# Design review: a minibinder against a Helicobacter pylori repeat protein

The target is a tetratricopeptide repeat protein from Helicobacter pylori.

Target sequence, possibly a single domain: MGLQNYYKQDFTQAKKYFEKSCDLNFGMACGALGDLYNDVEKNLIKAAYFYSKACDLNNGSGCGALGFLYGSGKGVEKNLIKAAYFYSKACDLKDGGGCGNLGVLYQNGQVVEKDLTKAAQYISKACKLGDQKACEVLKEK

Starting binder sequence: SLPGETQEQIEKREAVKQFVKILREAMKQAKQGQASEEVISLIEVAKNFLKKNMSPEAFDKLLKEAKQ

Predicted structure:
């Protein structure tokens, strides 16, 4: 095991910084903690908690991630109405992923009435905000 | 390296992936004129983790791409 495999000390140090920063109401740090709990530590309940705090602090990516957890029932009870709400808030906060997911809900008529015009508008907005999946959708015919 | 991926190697790879995402998001905000002290500090924390846990070539490539 060399020093190159001792990443856990570095991870713990960075995580402590994000914890302190989130406690000081830095929404982006709360969102970063959500990502670490979601994808590295695999603690979806804590991920949802920190994404919720990030979203309350107007971090758009935190709102989008929380919407995804509600849409999939990961760490929270599945709730497509809440997913749509948090995707919409994420999109208003200029999170491209949130706009794209909201566009998919309109395209498929999930929880909202199917509306291909709104779907195209939200997917276009997602692309402009840097969501490459949305840009690829716009290029398809 | 051990034959196949150990659980520790999988966890490290996922941690590196998430810190790359954090760095790119924070650098994007800084470029949009949202370079608050908190955003800059988050960039430095993510860069410090990644510099210690990526090859120098991969880290330099990441920084070059993130500045575009």
């Amino acid at each position: 095991m060399g020093l190159q495999n001792y990443y856990k000390q570095d991870f713990t140090q960075a995580k402590k910084y994000f914890e302190k920063s989130c406690d000081l109401n830095f929404g982006m740090a709360c969102g970063a903690l959500g990502d670490l709990y979601n994808d590295v530590e695999k603690n979806l309940i804590k991920a949802a908690y920190f994404y919720s705090k990030a979203c309350d602090l107007n971090n758009g990516s935190g709102c989008g991630a929380l919407g995804f957890l509600y849409g999939s029932g990961k760490g929270v009870e599945k709730n497509l109405i809440k997913a749509a709400y948090f995707y919409s808030k994420a999109c208003d906060l200029k999170d491209g992923g949130g706009c794209g997911n909201l566009g998919v809900l309109y395209q498929n008529g999930q929880v909202v009435e199917k509306d291909l015009t709104k779907a195209a508008q939200y997917i276009s907005k997602a692309c402009k905000l840097g969501d490459q999946k949305a840009c690829e959708v716009l290029k398809e015919k | 390296s051990l034959p196949g991926e150990t659980q520790e190697q999988i966890e490290k790879r996922e941690a590196v992936k998430q810190f790359v995402k954090i760095l790119r998001e924070a650098m994007k905000q800084a470029k949009q004129g949202q370079a608050s002290e908190e955003v800059i500090s988050l960039i430095e924390v993510a860069k410090n983790f990644l510099k210690k846990n990526m090859s120098p070539e991969a880290f330099d490539k990441l920084l070059k791409e993130a500045k575009q």

All structures here are computed models, and every binding outcome is predicted from them rather than measured.

## Step 1

Together, K12F, S41Y and V45Q are predicted to be very harmful. In the starting binder, Lys12 rests against target Tyr7, Ser41 against target Tyr17, and Val45 among target Ala14, Tyr17 and Phe18. A polar glutamine may suit that hydrophobic patch poorly, but the variant cannot be placed reliably, so the cause is uncertain.

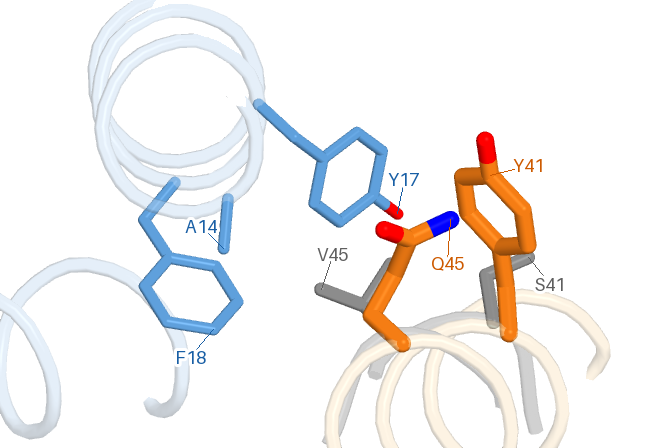
V45Q and S41Y beside target Ala14, Tyr17 and Phe18, with old side chains gray, new ones orange and target residues blue. Each close-up shows one of several predicted models, with close polar atoms joined by dashes; the description keeps to bonds found in a majority of the models.

## Step 2

Predicted affinity decreases sharply with E14P, A15G and E38M. Binder Ala15 sits against target Phe11 and Val40, which glycine hardly reaches, and binder Glu11 loses its hydrogen bond to target Tyr7. The binder's Pro14 picks up target Tyr7, and its Met38 adds target Ser21 and Leu24. However, adjacent proline and glycine probably destabilize the first helix.

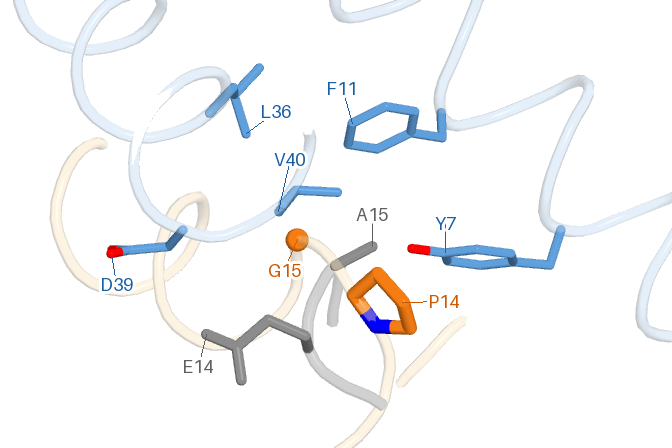
E14P and A15G with target Tyr7, Phe11, Asp39 and Val40.

## Step 3

E8W, E14L and F49E bring a large decrease in predicted affinity, and no dependable binding mode emerges. In the parent sequence, Phe49 lies against target Asp10 and Phe11. Glutamate would remove aromatic packing and put like charges together, a plausible cost that cannot be separated from the other substitutions.

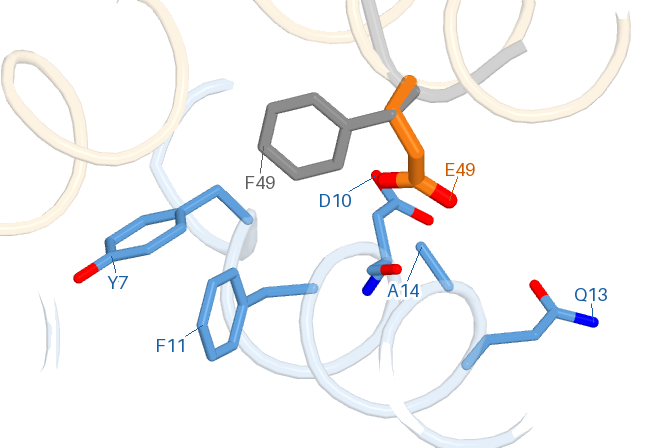
F49E overlaid on the earlier pose, near target Asp10 and Phe11.

## Step 4

The substitutions E14Q, F19M and Q29M are predicted to be harmful. Binder Met19 keeps the phenylalanine's contacts with target Phe11, Phe18 and Leu36 but loses target Ala14, suggesting that a ring fills this site better. Binder Gln14 removes a charge near target Asp39 yet only grazes it, while Met29, like the glutamine it replaces, touches target Met28.

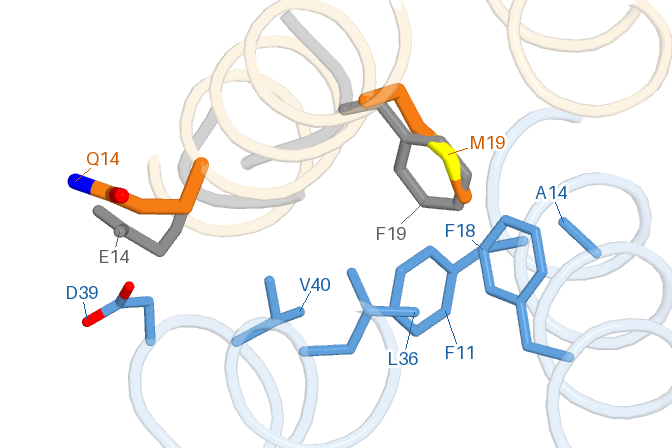
F19M and E14Q with target Phe11, Ala14, Phe18, Leu36 and Asp39.

## Step 5

With A15M and F49K, predicted affinity decreases steeply. Binder Lys49 trades aromatic packing for a salt bridge to target Asp10, and binder residue 15 leaves target Val40 to lie against Asp10, Phe11 and Ala14. The binder shifts, perhaps to accommodate methionine, and its Glu11 no longer hydrogen-bonds to target Tyr7.

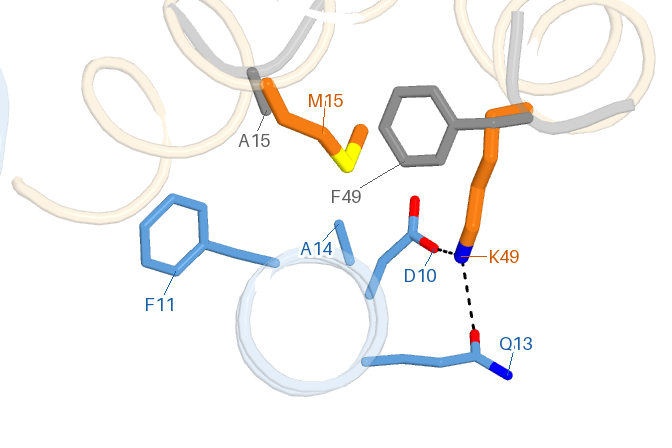
A15M and F49K near target Asp10, Phe11 and Ala14, with the old binder overlaid on the new pose.

## Step 6

Combining E14Y, A26N and E38R is predicted to be very harmful. Before the change, binder Glu14 adjoins target Asp39 and Val40, binder Ala26 skims target Met28, and binder Glu38 leans on target Phe26. All three side chains grow, but without a trustworthy modelled complex the contacts offer no explanation.

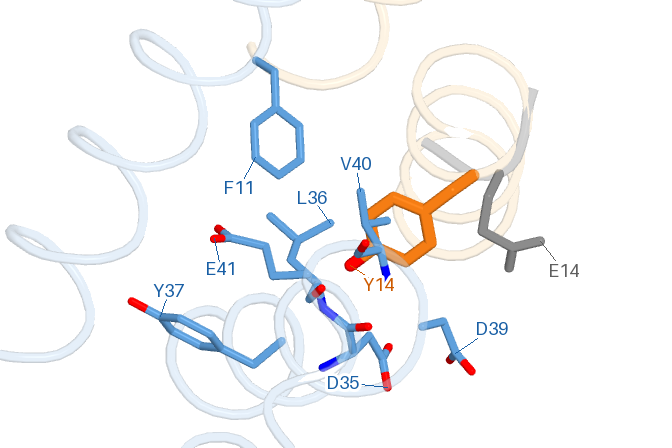
E14Y overlaid on the earlier pose, near target Leu36, Asp39 and Val40.

## Step 7

E14F, E25M and S41E decrease predicted affinity greatly. Binder Phe14 finds target Lys42, but Met25 cannot reproduce the glutamate's hydrogen bond to target Ser61. Binder Lys28 also loses its bond to the backbone of target Leu129, and binder Glu41 scarcely meets target Tyr17. The lost polar contacts may account for the decrease.

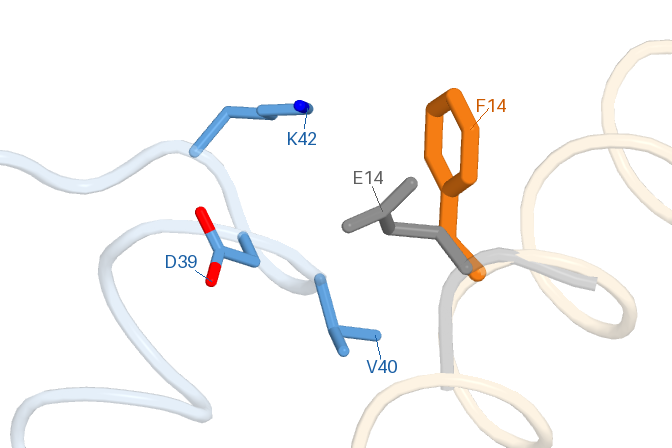
E14F with target Asp39, Val40 and Lys42.

## Step 8

The set K12N, K21Y and S41V is predicted to be strongly harmful. It replaces side chains that touch target Tyr7 and Tyr17, along with binder Lys21, which has no steady partner. Asparagine and valine are relatively poor helix formers, but the variant's placement is too uncertain to show what matters.

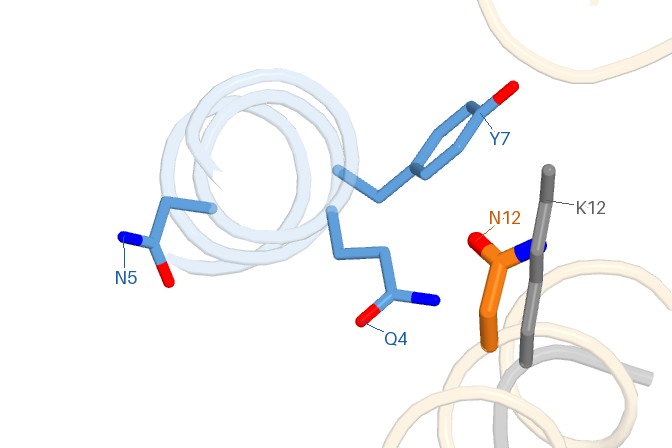
K12N with target Gln4, Asn5 and Tyr7.

## Step 9

A large decrease in predicted affinity follows E11D, E14D and N53F. Binder Asp14 gains a salt bridge to target Lys42, but the shorter Asp11 gives up the hydrogen bond to target Tyr7. Binder Phe53 lies against target Tyr6, Tyr7 and Asp10 without asparagine's hydrogen bond to Asp10. The new contacts apparently do not compensate.

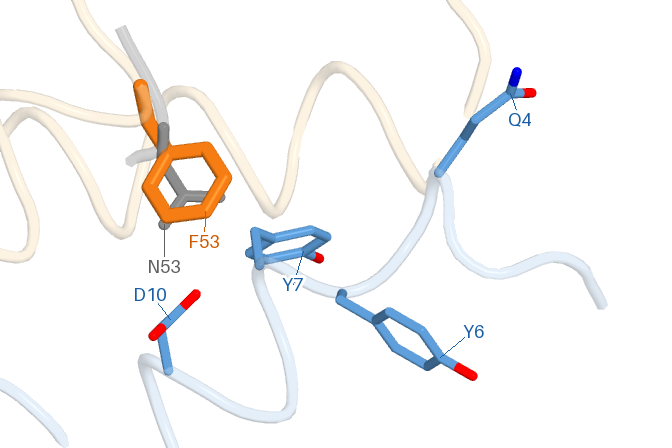
N53F with target Tyr6, Tyr7 and Asp10.

## Step 10

With E14F and N53H, predicted affinity increases, and this variant becomes the parent sequence. Binder His53 keeps the contact with target Tyr7 and the hydrogen bond to target Asp10, and now packs against Asp10 too. Binder Phe14 touches target Lys42 and removes a negative charge from beside target Asp39, while binder Glu11 gains packing with target Tyr7 and Val40. Neither substitution is isolated, and E14F also appears in step 7, so the credit belongs to the pair.

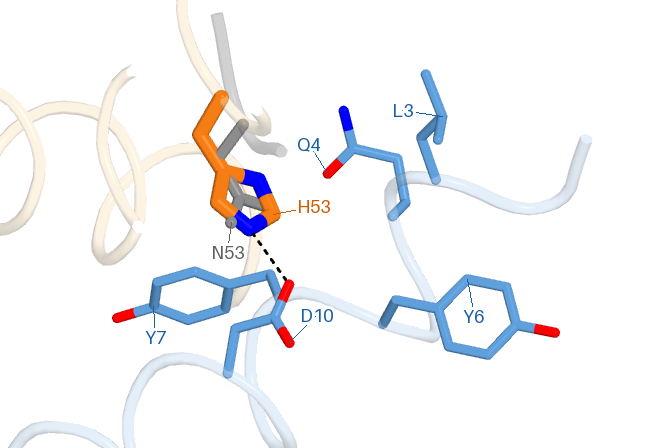
N53H with target Tyr6, Tyr7 and Asp10.

## Step 11

K12L with L42F is predicted to be very harmful. Binder Leu12 still touches target Tyr7, but the binder moves, and its Glu11 loses both the hydrogen bond to Tyr7 and a salt bridge to target Lys8. Binder residue 42 leaves target Phe26, Met28 and Ala29 for Tyr17. This step alone cannot tell which substitution drives the movement.

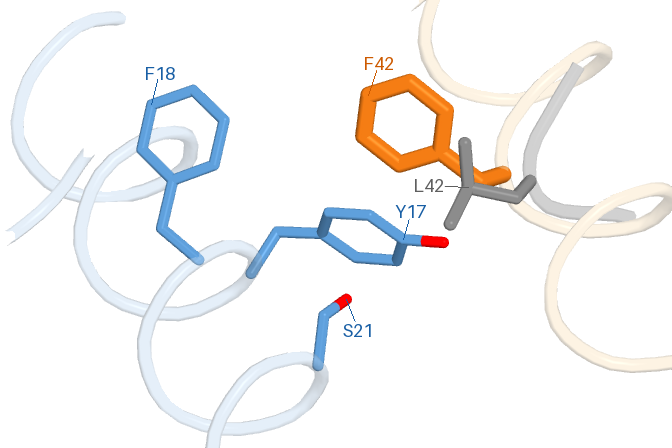
L42F near target Tyr17, Phe18 and Ser21, with the old binder overlaid on the new pose.

## Step 12

Predicted affinity decreases sharply under E11Q and A15M. Binder Glu11 engages target Tyr7, Lys8 and Val40, whereas neutral glutamine holds no lasting contact. Binder residue 15 exchanges target Tyr7 and Val40 for Ala14 and Phe18, and binder Phe19 loses target Phe11 and Leu36. Both the lost charge and the added bulk may contribute.

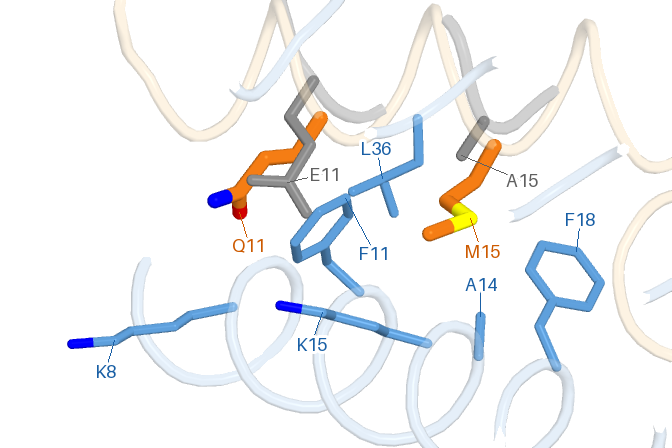
A15M and E11Q near target Lys8, Phe11 and Phe18, with the old binder overlaid on the new pose.

## Step 13

K12L, S41E and L42F are predicted to be strongly harmful as a group. Binder Phe42 meets target Tyr17, Phe18 and Phe26 but misses Met28 and Ala29, and binder Glu41 only brushes target Tyr17. As in step 11, the binder repositions and its Glu11 parts from target Tyr7, so adding S41E does not rescue that pair.

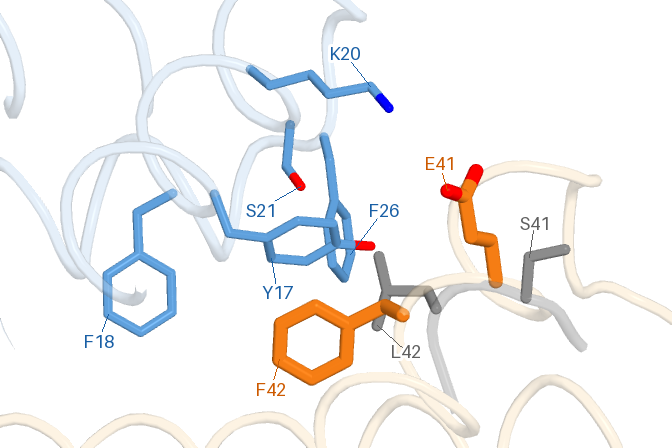
L42F and S41E near target Tyr17, Phe18 and Phe26, with the old binder overlaid on the new pose.

## Step 14

F19L, K21R and E38A produce a large decrease in predicted affinity. In the parent sequence, Phe19 spans target Phe11, Ala14, Phe18 and Leu36, while binder Lys21 pairs with target Asp35 and binder Glu38 touches target Phe26. Smaller side chains at 19 and 38 may leave hydrophobic surface uncovered, though there is no reliable complex to confirm it.

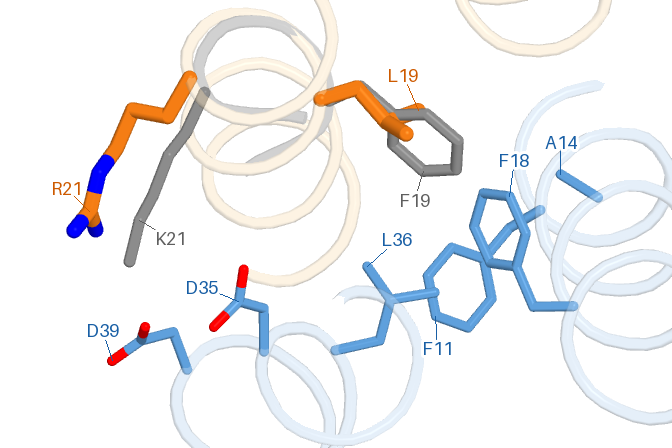
F19L and K21R overlaid on the earlier pose, near target Phe11, Phe18, Asp35 and Leu36.

## Step 15

Introducing K12D, A15H and Q29M is predicted to be very harmful. Histidine may crowd the space that binder Ala15 occupies among target Tyr7, Phe11 and Val40, and aspartate shortens binder residue 12 and reverses its charge. Both explanations are tentative, since the variant has no well-defined position on the target.

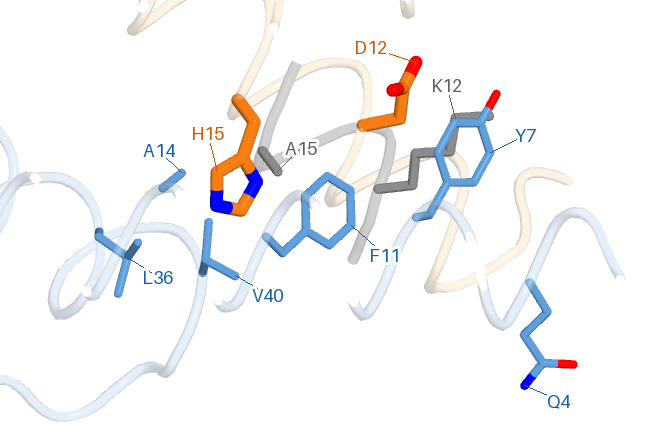
A15H and K12D with target Tyr7, Phe11 and Val40.

## Step 16

With K12L, K28E and S41E, predicted affinity decreases greatly. Binder Glu28 cannot donate lysine's hydrogen bond to the backbone of target Leu129, and binder residue 41 loses target Tyr17. The binder again shifts, breaking its Glu11 hydrogen bond to target Tyr7, although its Leu12 stays against that ring.

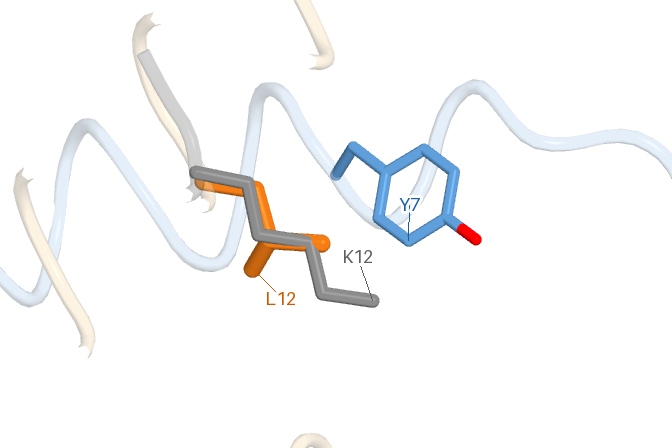
K12L beside target Tyr7, with the old binder overlaid on the new pose.

## Step 17

The pair E8Q and K12L is predicted to be very harmful. Binder residue 8 largely withdraws from target Tyr7, and binder Glu11 and Ala15 lose it too. All four variants carrying K12L show a displaced binder, which suggests that its Lys12 helps set the orientation, although K12L is never tested alone.

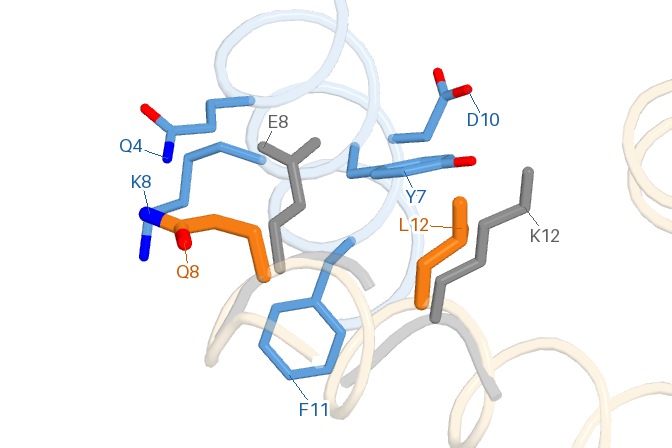
E8Q and K12L near target Tyr7, Lys8 and Phe11, with the old binder overlaid on the new pose.

## Step 18

Together, V39L, S41E and L42F are predicted to be helpful, and all three enter the parent sequence. Binder Phe42 retains leucine's contacts with target Phe26, Met28 and Ala29 and adds Phe18 and Ala32, although binder Ile22 gives up target Phe18. Binder Leu39 and Glu41 keep their predecessors' partners, target Phe26 and Tyr17 respectively.

Fuller hydrophobic packing is a plausible reason, but no single substitution can take the credit. S41E and L42F also appear in step 13, with K12L instead of V39L, so their effect seems to depend on what accompanies them.

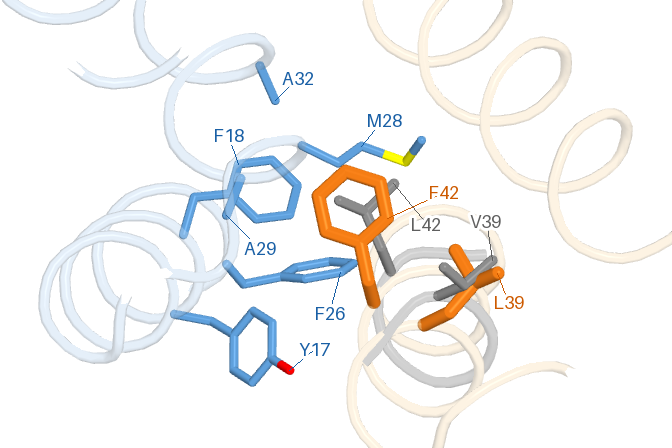
L42F and V39L with target Phe18, Phe26, Met28, Ala29 and Ala32.

## Step 19

Repeated on the new parent sequence, E11Q and A15M again decrease predicted affinity sharply. This time binder Met15 keeps alanine's contacts with target Tyr7, Phe11 and Val40, while binder Gln11 once more lacks the hydrogen bond to target Tyr7 and the salt bridge to target Lys8. That shared loss points to residue 11, without clearing the methionine.

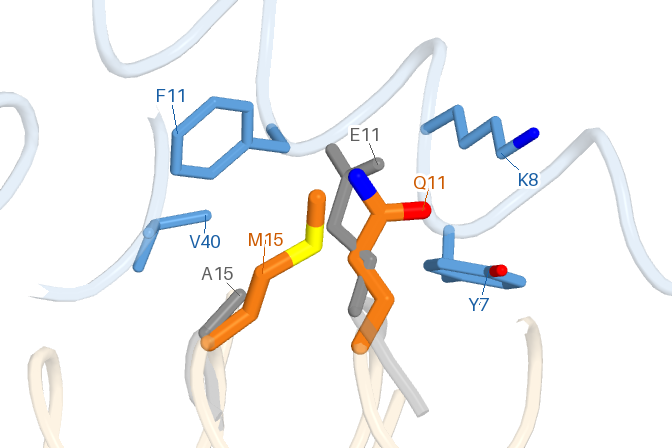
A15M and E11Q with target Tyr7, Lys8, Phe11 and Val40.

## What the predictions favor

The best design comes from step 18 and carries E14F, V39L, S41E, L42F and N53H. Its predicted affinity is higher than the starting binder's, and its interface is modelled with confidence.

Final binder sequence: SLPGETQEQIEKRFAVKQFVKILREAMKQAKQGQASEELIEFIEVAKNFLKKHMSPEAFDKLLKEAKQ

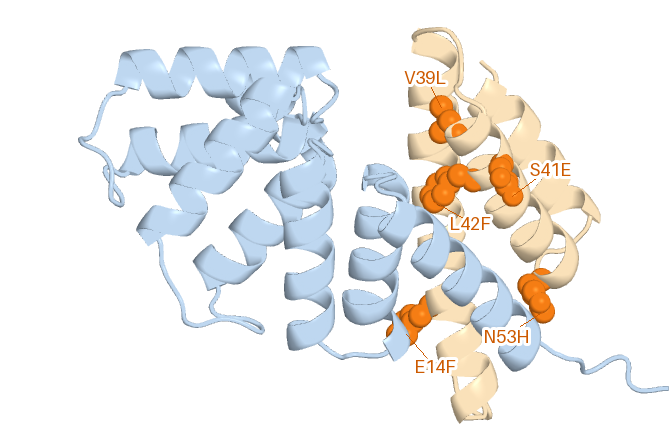
The whole final complex, with the target pale blue, the binder pale orange and side chains that differ from the start as orange spheres.

The predictions favor two helices covering the target's hydrophobic surface. Binder Phe19 spans target Phe11, Ala14, Phe18 and Leu36, binder Val45 sits by target Tyr17, and binder Phe49 lies against target Tyr7 and Phe11. An aromatic residue at binder position 42, accompanied by Leu39 and Glu41, suits the patch formed by target Phe18, Phe26, Met28, Ala29 and Ala32.

Around this core they favor specific polar partners: binder Glu11 for target Tyr7 and Lys8, binder Gln18 for target Asp39, binder Glu25 for target Ser61, and binder Lys52 and His53 for target Asp10. They also favor keeping the binder's Lys12 and small Ala15. Binder Phe14 avoids a like charge near target Asp39, but is not a steady contact in the final model.

The predictions disfavor binders with leucine at 12, glycine or bulky residues at 15, proline at 14, smaller side chains at 19, charge at 49, or lost hydrogen bonds at 11 and 53. Because every step combines substitutions, each of these preferences is an inference.